# A minibinder for a bS18 acetyltransferase

The target is [ribosomal protein bS18]-alanine N-acetyltransferase from Desulfobacter sp., or possibly one domain of it.

Target sequence: MSNDNARNYAVRHHSPAKSKDIIGYICYRVFSDKMHILKVAVALEWRGKGIASWLINACLKRTVKIGVGAAFLEVRCSSISAVKLYLKLGFDIVEKRKNYYLNPKEDASVMTRTLKEES

Starting binder: NVDYEEVLKKLKSKEELFEYIEKRFKELYNASEEEIDEFMSFLLKAFKKFGISLTVSVALDKEGKISIKIHQ

Structure prediction before any mutation:
Amino acid sequence: MSNDNARNYAVRHHSPAKSKDIIGYICYRVFSDKMHILKVAVALEWRGKGIASWLINACLKRTVKIGVGAAFLEVRCSSISAVKLYLKLGFDIVEKRKNYYLNPKEDASVMTRTLKEES
Amino acid sequence: NVDYEEVLKKLKSKEELFEYIEKRFKELYNASEEEIDEFMSFLLKAFKKFGISLTVSVALDKEGKISIKIHQ
Repeated sequence: MSNDNARNYAVRHHSPAKSKDIIGYICYRVFSDKMHILKVAVALEWRGKGIASWLINACLKRTVKIGVGAAFLEVRCSSISAVKLYLKLGFDIVEKRKNYYLNPKEDASVMTRTLKEES
Repeated sequence: NVDYEEVLKKLKSKEELFEYIEKRFKELYNASEEEIDEFMSFLLKAFKKFGISLTVSVALDKEGKISIKIHQ
């Protein structure tokens, strides 16, 4: 259920006129006390410039302010650069899920970070 | 200027929340980024109050502009 007219209005106000100008994006879901990072992508010619890191940090800061206590994600175990990125951002590997991914089959590393406001 | 904390206190159901969101988005046509950020903060709090997930996509373009898409 994702075709709410109110949400479509927000997309129109904040979406660029041409999607081909997009160089990076993050998709995440907030539920209960958790933020689930679903996808982070940076256009190939823009990689290595800290864009993924910036997007992730910007969204983490916003979700901390509303009282979300943890963030988590899954990555393919073979995605060494992604794993290194999340380690640098303060995530820890807490679980390995066998054959989590399909096409091709691959284990996932589950990574988490505890979130808290400084007081 | 909208008092989102007062709106949040008065909402009693998911149905009232989605009705308010639909109305408010129409009022936010051509809103500033600050106004949209305030509304996004309200949405996150409202979805937490009602136990509803919030799915957010944030995109960056080559000119450094940010666009935000919200869906359930």

All structures and binding effects described here are computed, and none is measured.

## The first strand and its approach

What does p.Leu54Arg do in the loop leading into the binder's first strand?

Prediction: The modelled interface improves, and this mutant becomes the incumbent, the design to beat. Leu54 makes a backbone hydrogen bond with target Val30, whereas arginine only grazes target Tyr28 and Arg29. Binder Thr55 and Asp61 gain packing against target Leu38 and Ile22, while binder Ser53 and Val58 lose some. The benefit may come from this resettling, though the contacts do not clearly explain it.

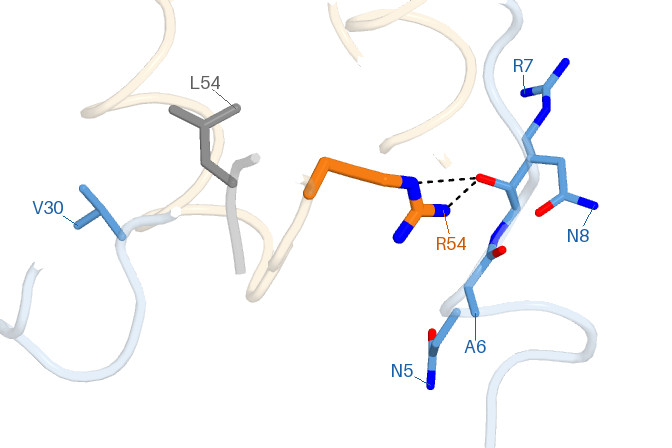
The p.Leu54Arg site with target Asn5, Ala6, Arg7, Asn8 and Val30; close-ups show the old side chain in gray, the new in orange and target residues in blue. In every panel, a dashed line is a polar contact in that particular model; a bond that most other predictions lack is treated as absent in the text.

How does p.Ala59Gly, within the first strand, compare?

Prediction: It is predicted to be neutral, so alanine stays. Alanine's methyl group rests against target Ile22, while glycine merely brushes target Gly24 and Tyr25. That small hydrophobic contact appears dispensable.

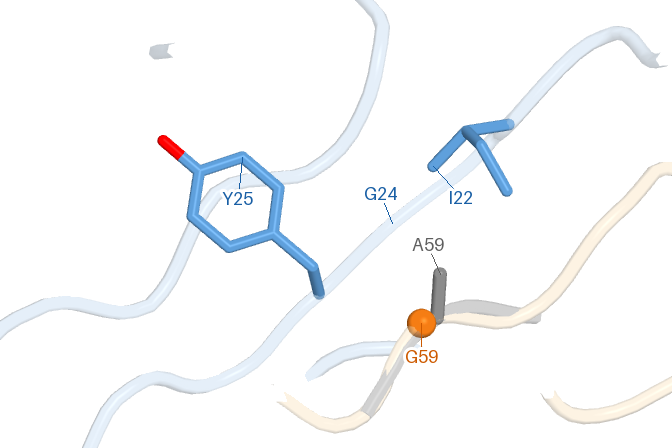
The p.Ala59Gly site with target Ile22, Gly24 and Tyr25.

## Helices, loops and strands together

What follows from p.Leu44Arg/p.Gly51Ser/p.Ser57Gly, spanning the binder's third helix, the next loop and the first strand?

Prediction: The predicted effect is strongly negative, with no reliable placement of the binder. In the incumbent, Leu44 lies against target Val30 and Ile66, Gly51 has no lasting partner, and Ser57 skims target Ile26 and Cys27. A charge in that hydrophobic patch could be costly, but so could a flexible glycine in the strand.

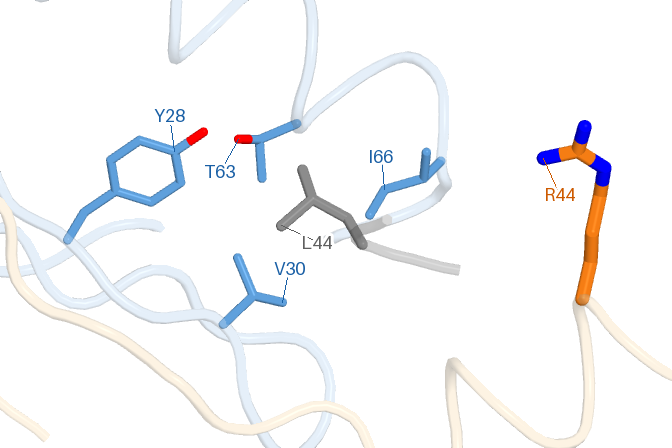
The p.Leu44Arg site, overlaid on the incumbent's pose, with target Tyr28, Val30, Thr63 and Ile66.

And p.Asp37Glu/p.Ile70Val/p.Gln72Asn, in the third helix, second strand and tail?

Prediction: The combination is predicted to be severely deleterious, and its docking is uncertain. Beforehand, binder Asp37 forms a salt bridge with target Arg62, Ile70 meets target Tyr9, and Gln72 has no regular contact. Each substitution is conservative, and none can be blamed individually.

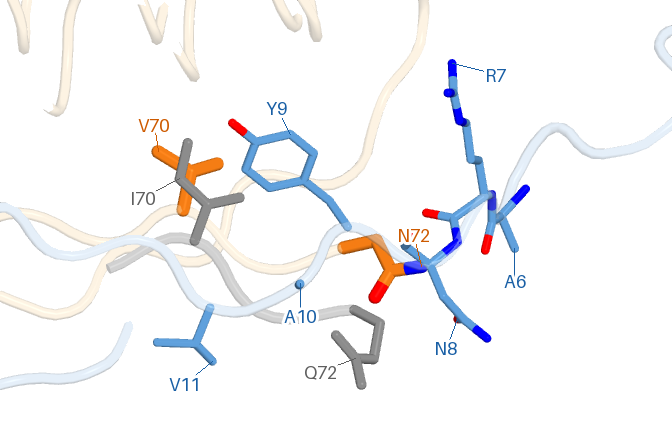
The p.Gln72Asn and p.Ile70Val sites, overlaid on the incumbent's pose, with target Ala6 through Val11.

How does the binder respond to p.Glu15Asp/p.Ala59Gln/p.Ile68Trp, in its second helix and both strands?

Prediction: The modelled interface deteriorates. Position 15 stays away from the target, Gln59 adds target Tyr25 to the Ile22 contact, and Trp68 lightly reaches target Ala10 and His14, where isoleucine has no steady partner. The binder shifts, gaining hydrogen bonds but losing packing against target Arg62, Leu38 and Ile22 through Met40, Thr55 and Asp61. The added bulk may displace it.

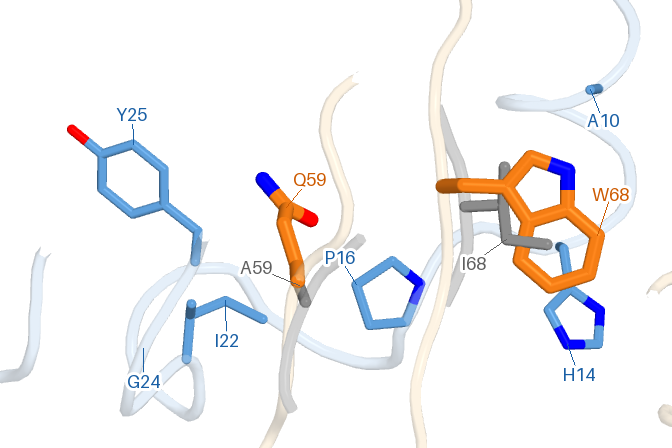
The p.Ala59Gln and p.Ile68Trp sites with target Ala10, His14, Pro16, Ile22, Gly24 and Tyr25.

What about p.Lys48Tyr/p.Lys62Val/p.Ile70Trp, in the third helix, the turn between the strands and the second strand?

Prediction: This mutant is predicted to be very harmful, and no dependable complex emerges. In the incumbent, Lys48 forms a salt bridge with target Asp33, Lys62 bonds to the backbone of target Asp21 and lies against Trp46, and Ile70 touches target Tyr9. Removing positive charges near aspartates and crowding Tyr9 are both plausible causes.

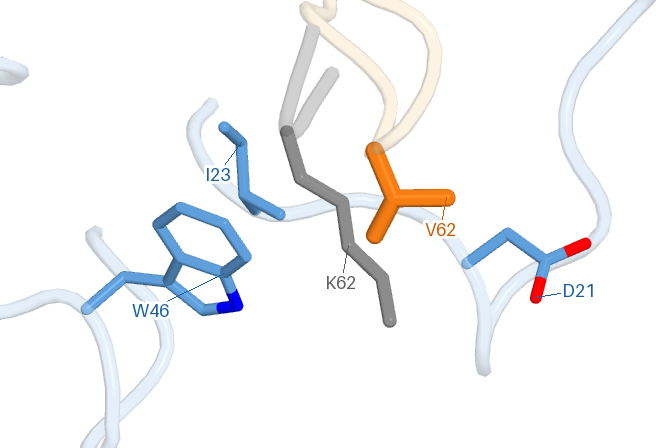
The p.Lys62Val site with target Asp21, Ile23 and Trp46.

## Side chains along the first strand

What does p.Val56Ile do at the start of this strand?

Prediction: It is predicted to be beneficial and joins Arg54 in the incumbent. Both residues hydrogen-bond through their backbone to target Tyr28, but isoleucine also nestles against that tyrosine. Binder Ile36 gains contact with target His13 too. The extra carbon probably fills spare room while keeping the beta-branched shape that suits strands.

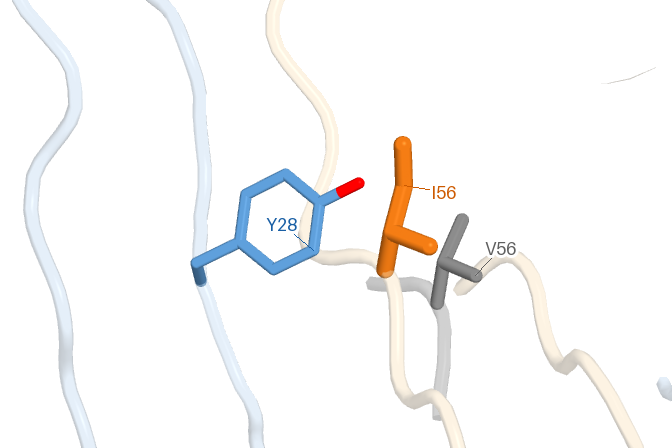
The p.Val56Ile site with target Tyr28.

What about the same exchange two residues along, p.Val58Ile?

Prediction: The modelled interface is essentially unchanged, and valine remains. The backbone bond to target Ile26 survives, but packing against target Cys59 disappears, while binder Tyr29 gains a hydrogen bond to the backbone of target His14. Extra size seems to offer nothing here.

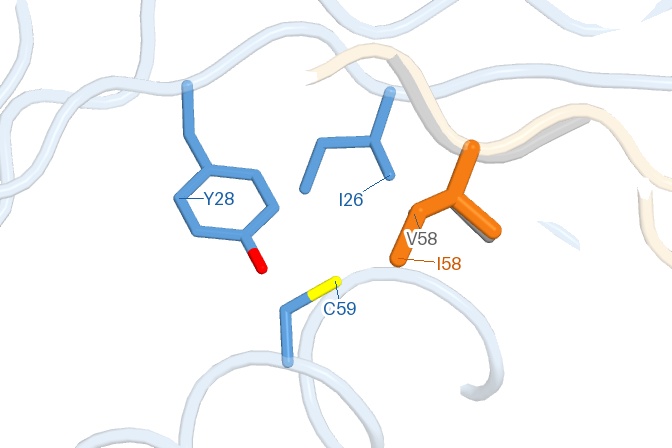
The p.Val58Ile site with target Ile26, Tyr28 and Cys59.

How does p.Ser57Phe fare between those positions?

Prediction: The predicted effect is negative. Serine only skims target Ile26 and Cys27, whereas phenylalanine presses against Cys27. However, binder Ile36 and Thr55 lose their hold on target His13 and Leu38, suggesting that the ring makes its contact at the expense of the wider fit.

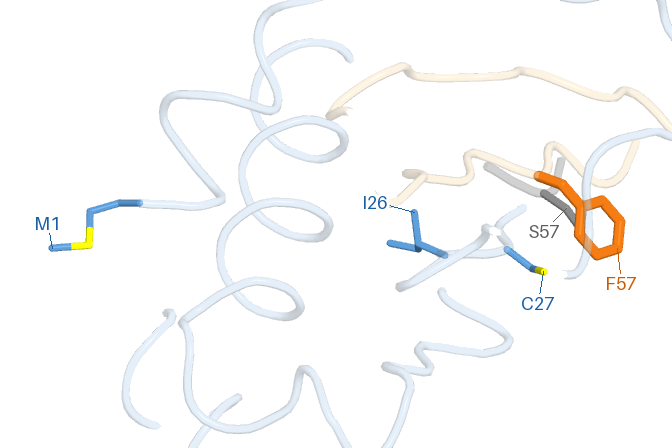
The p.Ser57Phe site with target Met1, Ile26 and Cys27.

## The second strand

What happens with p.Ile70Glu, near the binder's C-terminus?

Prediction: The modelled interface deteriorates sharply, leaving no trustworthy binding arrangement. Ile70 touches target Tyr9 only faintly in this incumbent, so lost contact hardly explains the damage. A charge may be poorly accommodated beside the ring, or isoleucine may support the binder's own fold. The earlier valine and tryptophan mutants also fare badly, though with accompanying substitutions.

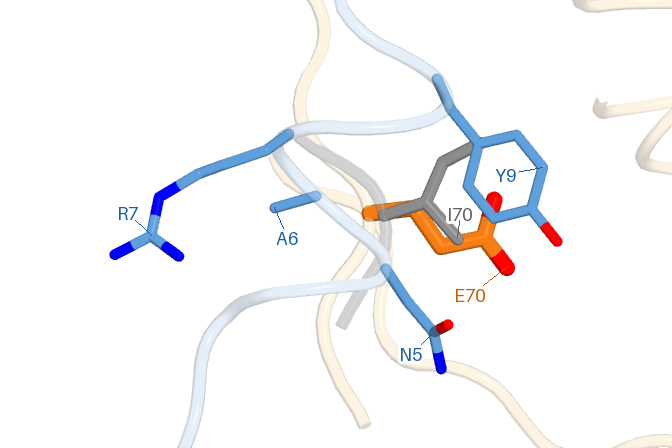
The p.Ile70Glu site with target Asn5, Ala6, Arg7 and Tyr9.

And its neighbour, p.Lys69Ser?

Prediction: It is predicted to be harmless but no advance, so lysine stays. Lysine leans on target Asn8, while serine grazes target Arg12 and His14 in a shifted pose. Binder Ile36 trades target His13 for Tyr9, Thr55 gains a hydrogen bond to target Arg29, and Phe25 loses target Ala10. These exchanges apparently balance.

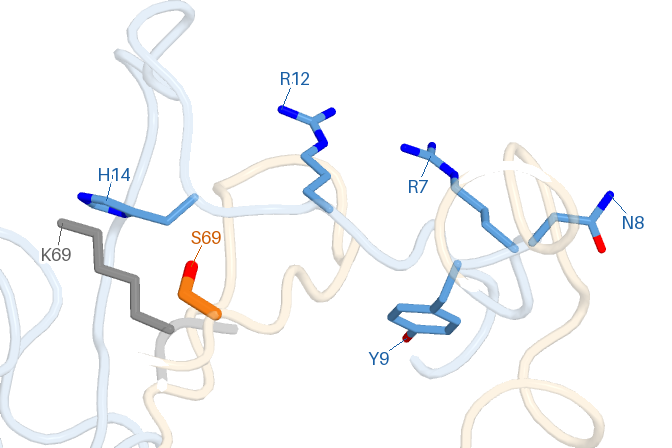
The p.Lys69Ser site with target Arg7, Asn8, Tyr9, Arg12 and His14.

## The helical faces and adjoining strands

What comes of p.Asp37Glu/p.Ser41Ile/p.Gly51Lys, in the third helix and following loop?

Prediction: The trio is predicted to be helpful, and all three enter the incumbent. Glu37 preserves the salt bridge to target Arg62, and position 51 still has no steady partner. Ser41 just reaches target Ile66, whereas Ile41 lies against target Arg62 and Lys65, whose long carbon stems can suit a hydrophobic neighbour. That is a plausible source of the gain, but no mutant isolates it. Glu37 is evidently tolerable here, despite its earlier showing in other company.

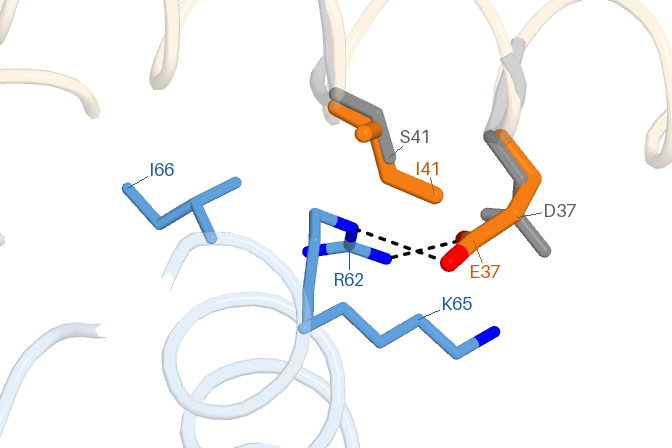
The p.Ser41Ile and p.Asp37Glu sites with target Arg62, Lys65 and Ile66.

How does p.Ser53Tyr/p.Ile56Tyr/p.His71Asn compare, altering the approach loop, first strand and tail?

Prediction: It is predicted to be deleterious. Tyr53 keeps serine's contact with target Phe31, Tyr56 keeps the backbone bond and packing with target Tyr28, and Asn71 loses histidine's faint touch on target Asn8. Elsewhere, binder Glu22 parts from target Tyr9, and Met40 and Ile41 from target Arg62. The larger rings may disturb how the helices sit.

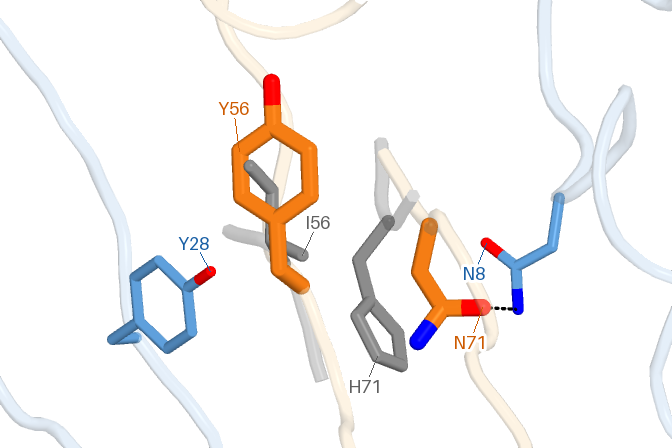
The p.Ile56Tyr and p.His71Asn sites with target Asn8 and Tyr28.

What is the effect of p.Phe25Ile/p.Lys65Arg/p.Ile70Leu, in the second helix and second strand?

Prediction: The predicted effect is negative. Phe25 covers target Tyr9, Ala10 and Val11, but the smaller isoleucine misses Ala10. Binder Arg65 adds target His14 to lysine's His13 contact, and Leu70 retains packing with Tyr9 while adding a backbone bond. Binder Asn30 also reaches His14, but Ile41 loses target Arg62. The lost packing may outweigh these gains, though the substitutions cannot be separated.

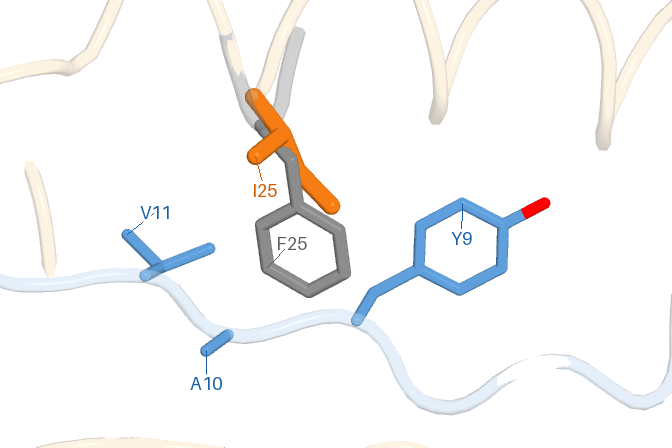
The p.Phe25Ile site with target Tyr9, Ala10 and Val11.

Where does p.Glu22Val/p.Arg54Glu/p.Ile68Lys lead, changing the second helix, approach loop and second strand?

Prediction: It is predicted to be highly harmful, and the binder's position becomes uncertain. In the incumbent, Glu22 rests on target Tyr9, Arg54 brushes target Tyr28 and Arg29, and Ile68 skirts target Tyr9 through Val11. Charging a hydrophobic strand position, reversing the loop's charge or putting valine in a helix could each contribute.

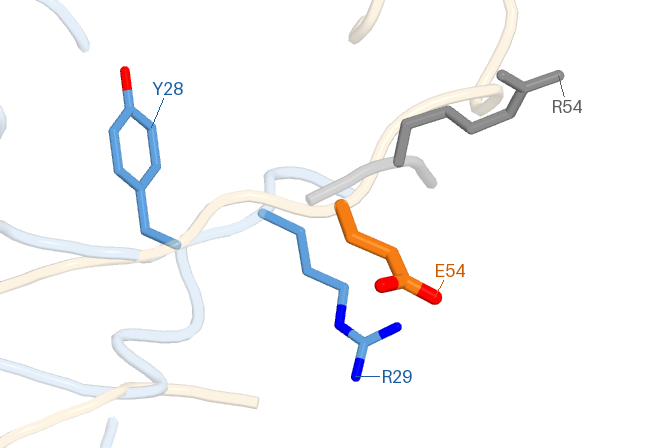
The p.Arg54Glu site, overlaid on the incumbent's pose, with target Tyr28 and Arg29.

How does the first-strand substitution p.Val58Ile behave in the present incumbent?

Prediction: Again it is predicted to be neutral, and valine is kept. As before, the backbone bond to target Ile26 persists while contact with target Cys59 is lost.

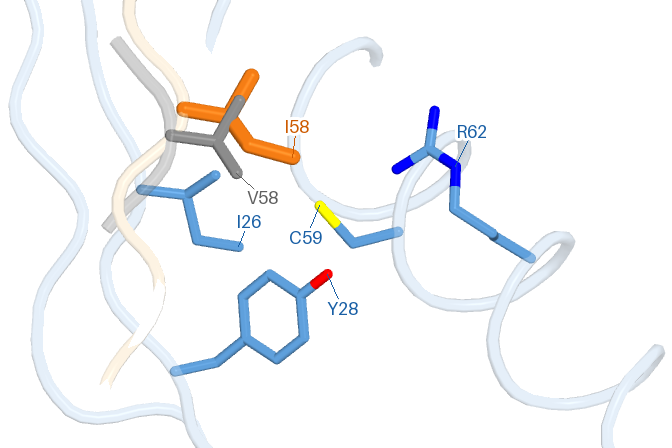
The p.Val58Ile site with target Ile26, Tyr28, Cys59 and Arg62.

## The complete interface

The best design carries p.Asp37Glu/p.Ser41Ile/p.Gly51Lys/p.Leu54Arg/p.Val56Ile. Its interface is confidently modelled and predicted to be far better than the starting one.

Final binder: NVDYEEVLKKLKSKEELFEYIEKRFKELYNASEEEIEEFMIFLLKAFKKFKISRTISVALDKEGKISIKIHQ

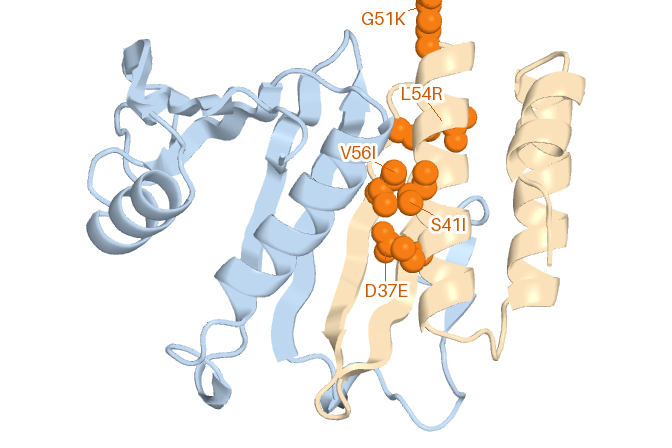
The final complex, with the target pale blue, the binder pale orange and side chains that differ from the start as orange spheres.

The predictions favor a binder strand that pairs, through the backbones of residues 56, 58, 60 and 62, with target Tyr28, Ile26, Gly24, Ile23 and Asp21. They prefer isoleucine at 56 and serine over phenylalanine at 57, accept valine or isoleucine at 58 and alanine or glycine at 59, and favor arginine over leucine at 54. Binder Lys62 closes this stretch against target Asp21 and Trp46.

On one flank, the favored design offers an acid at 37 to target Arg62, with hydrophobic Met40, Ile41 and Leu44 against the target helix bearing Arg62, Lys65 and Ile66. On the other, binder Phe25 and Ile70 help surround target Tyr9. The predictions argue most directly against glutamate at 70 and a bulky ring at 57. More tentatively, because the evidence comes from combined substitutions, they discourage charges at 44 and 68, a smaller side chain at 25, and removal of the lysines at 48 and 62.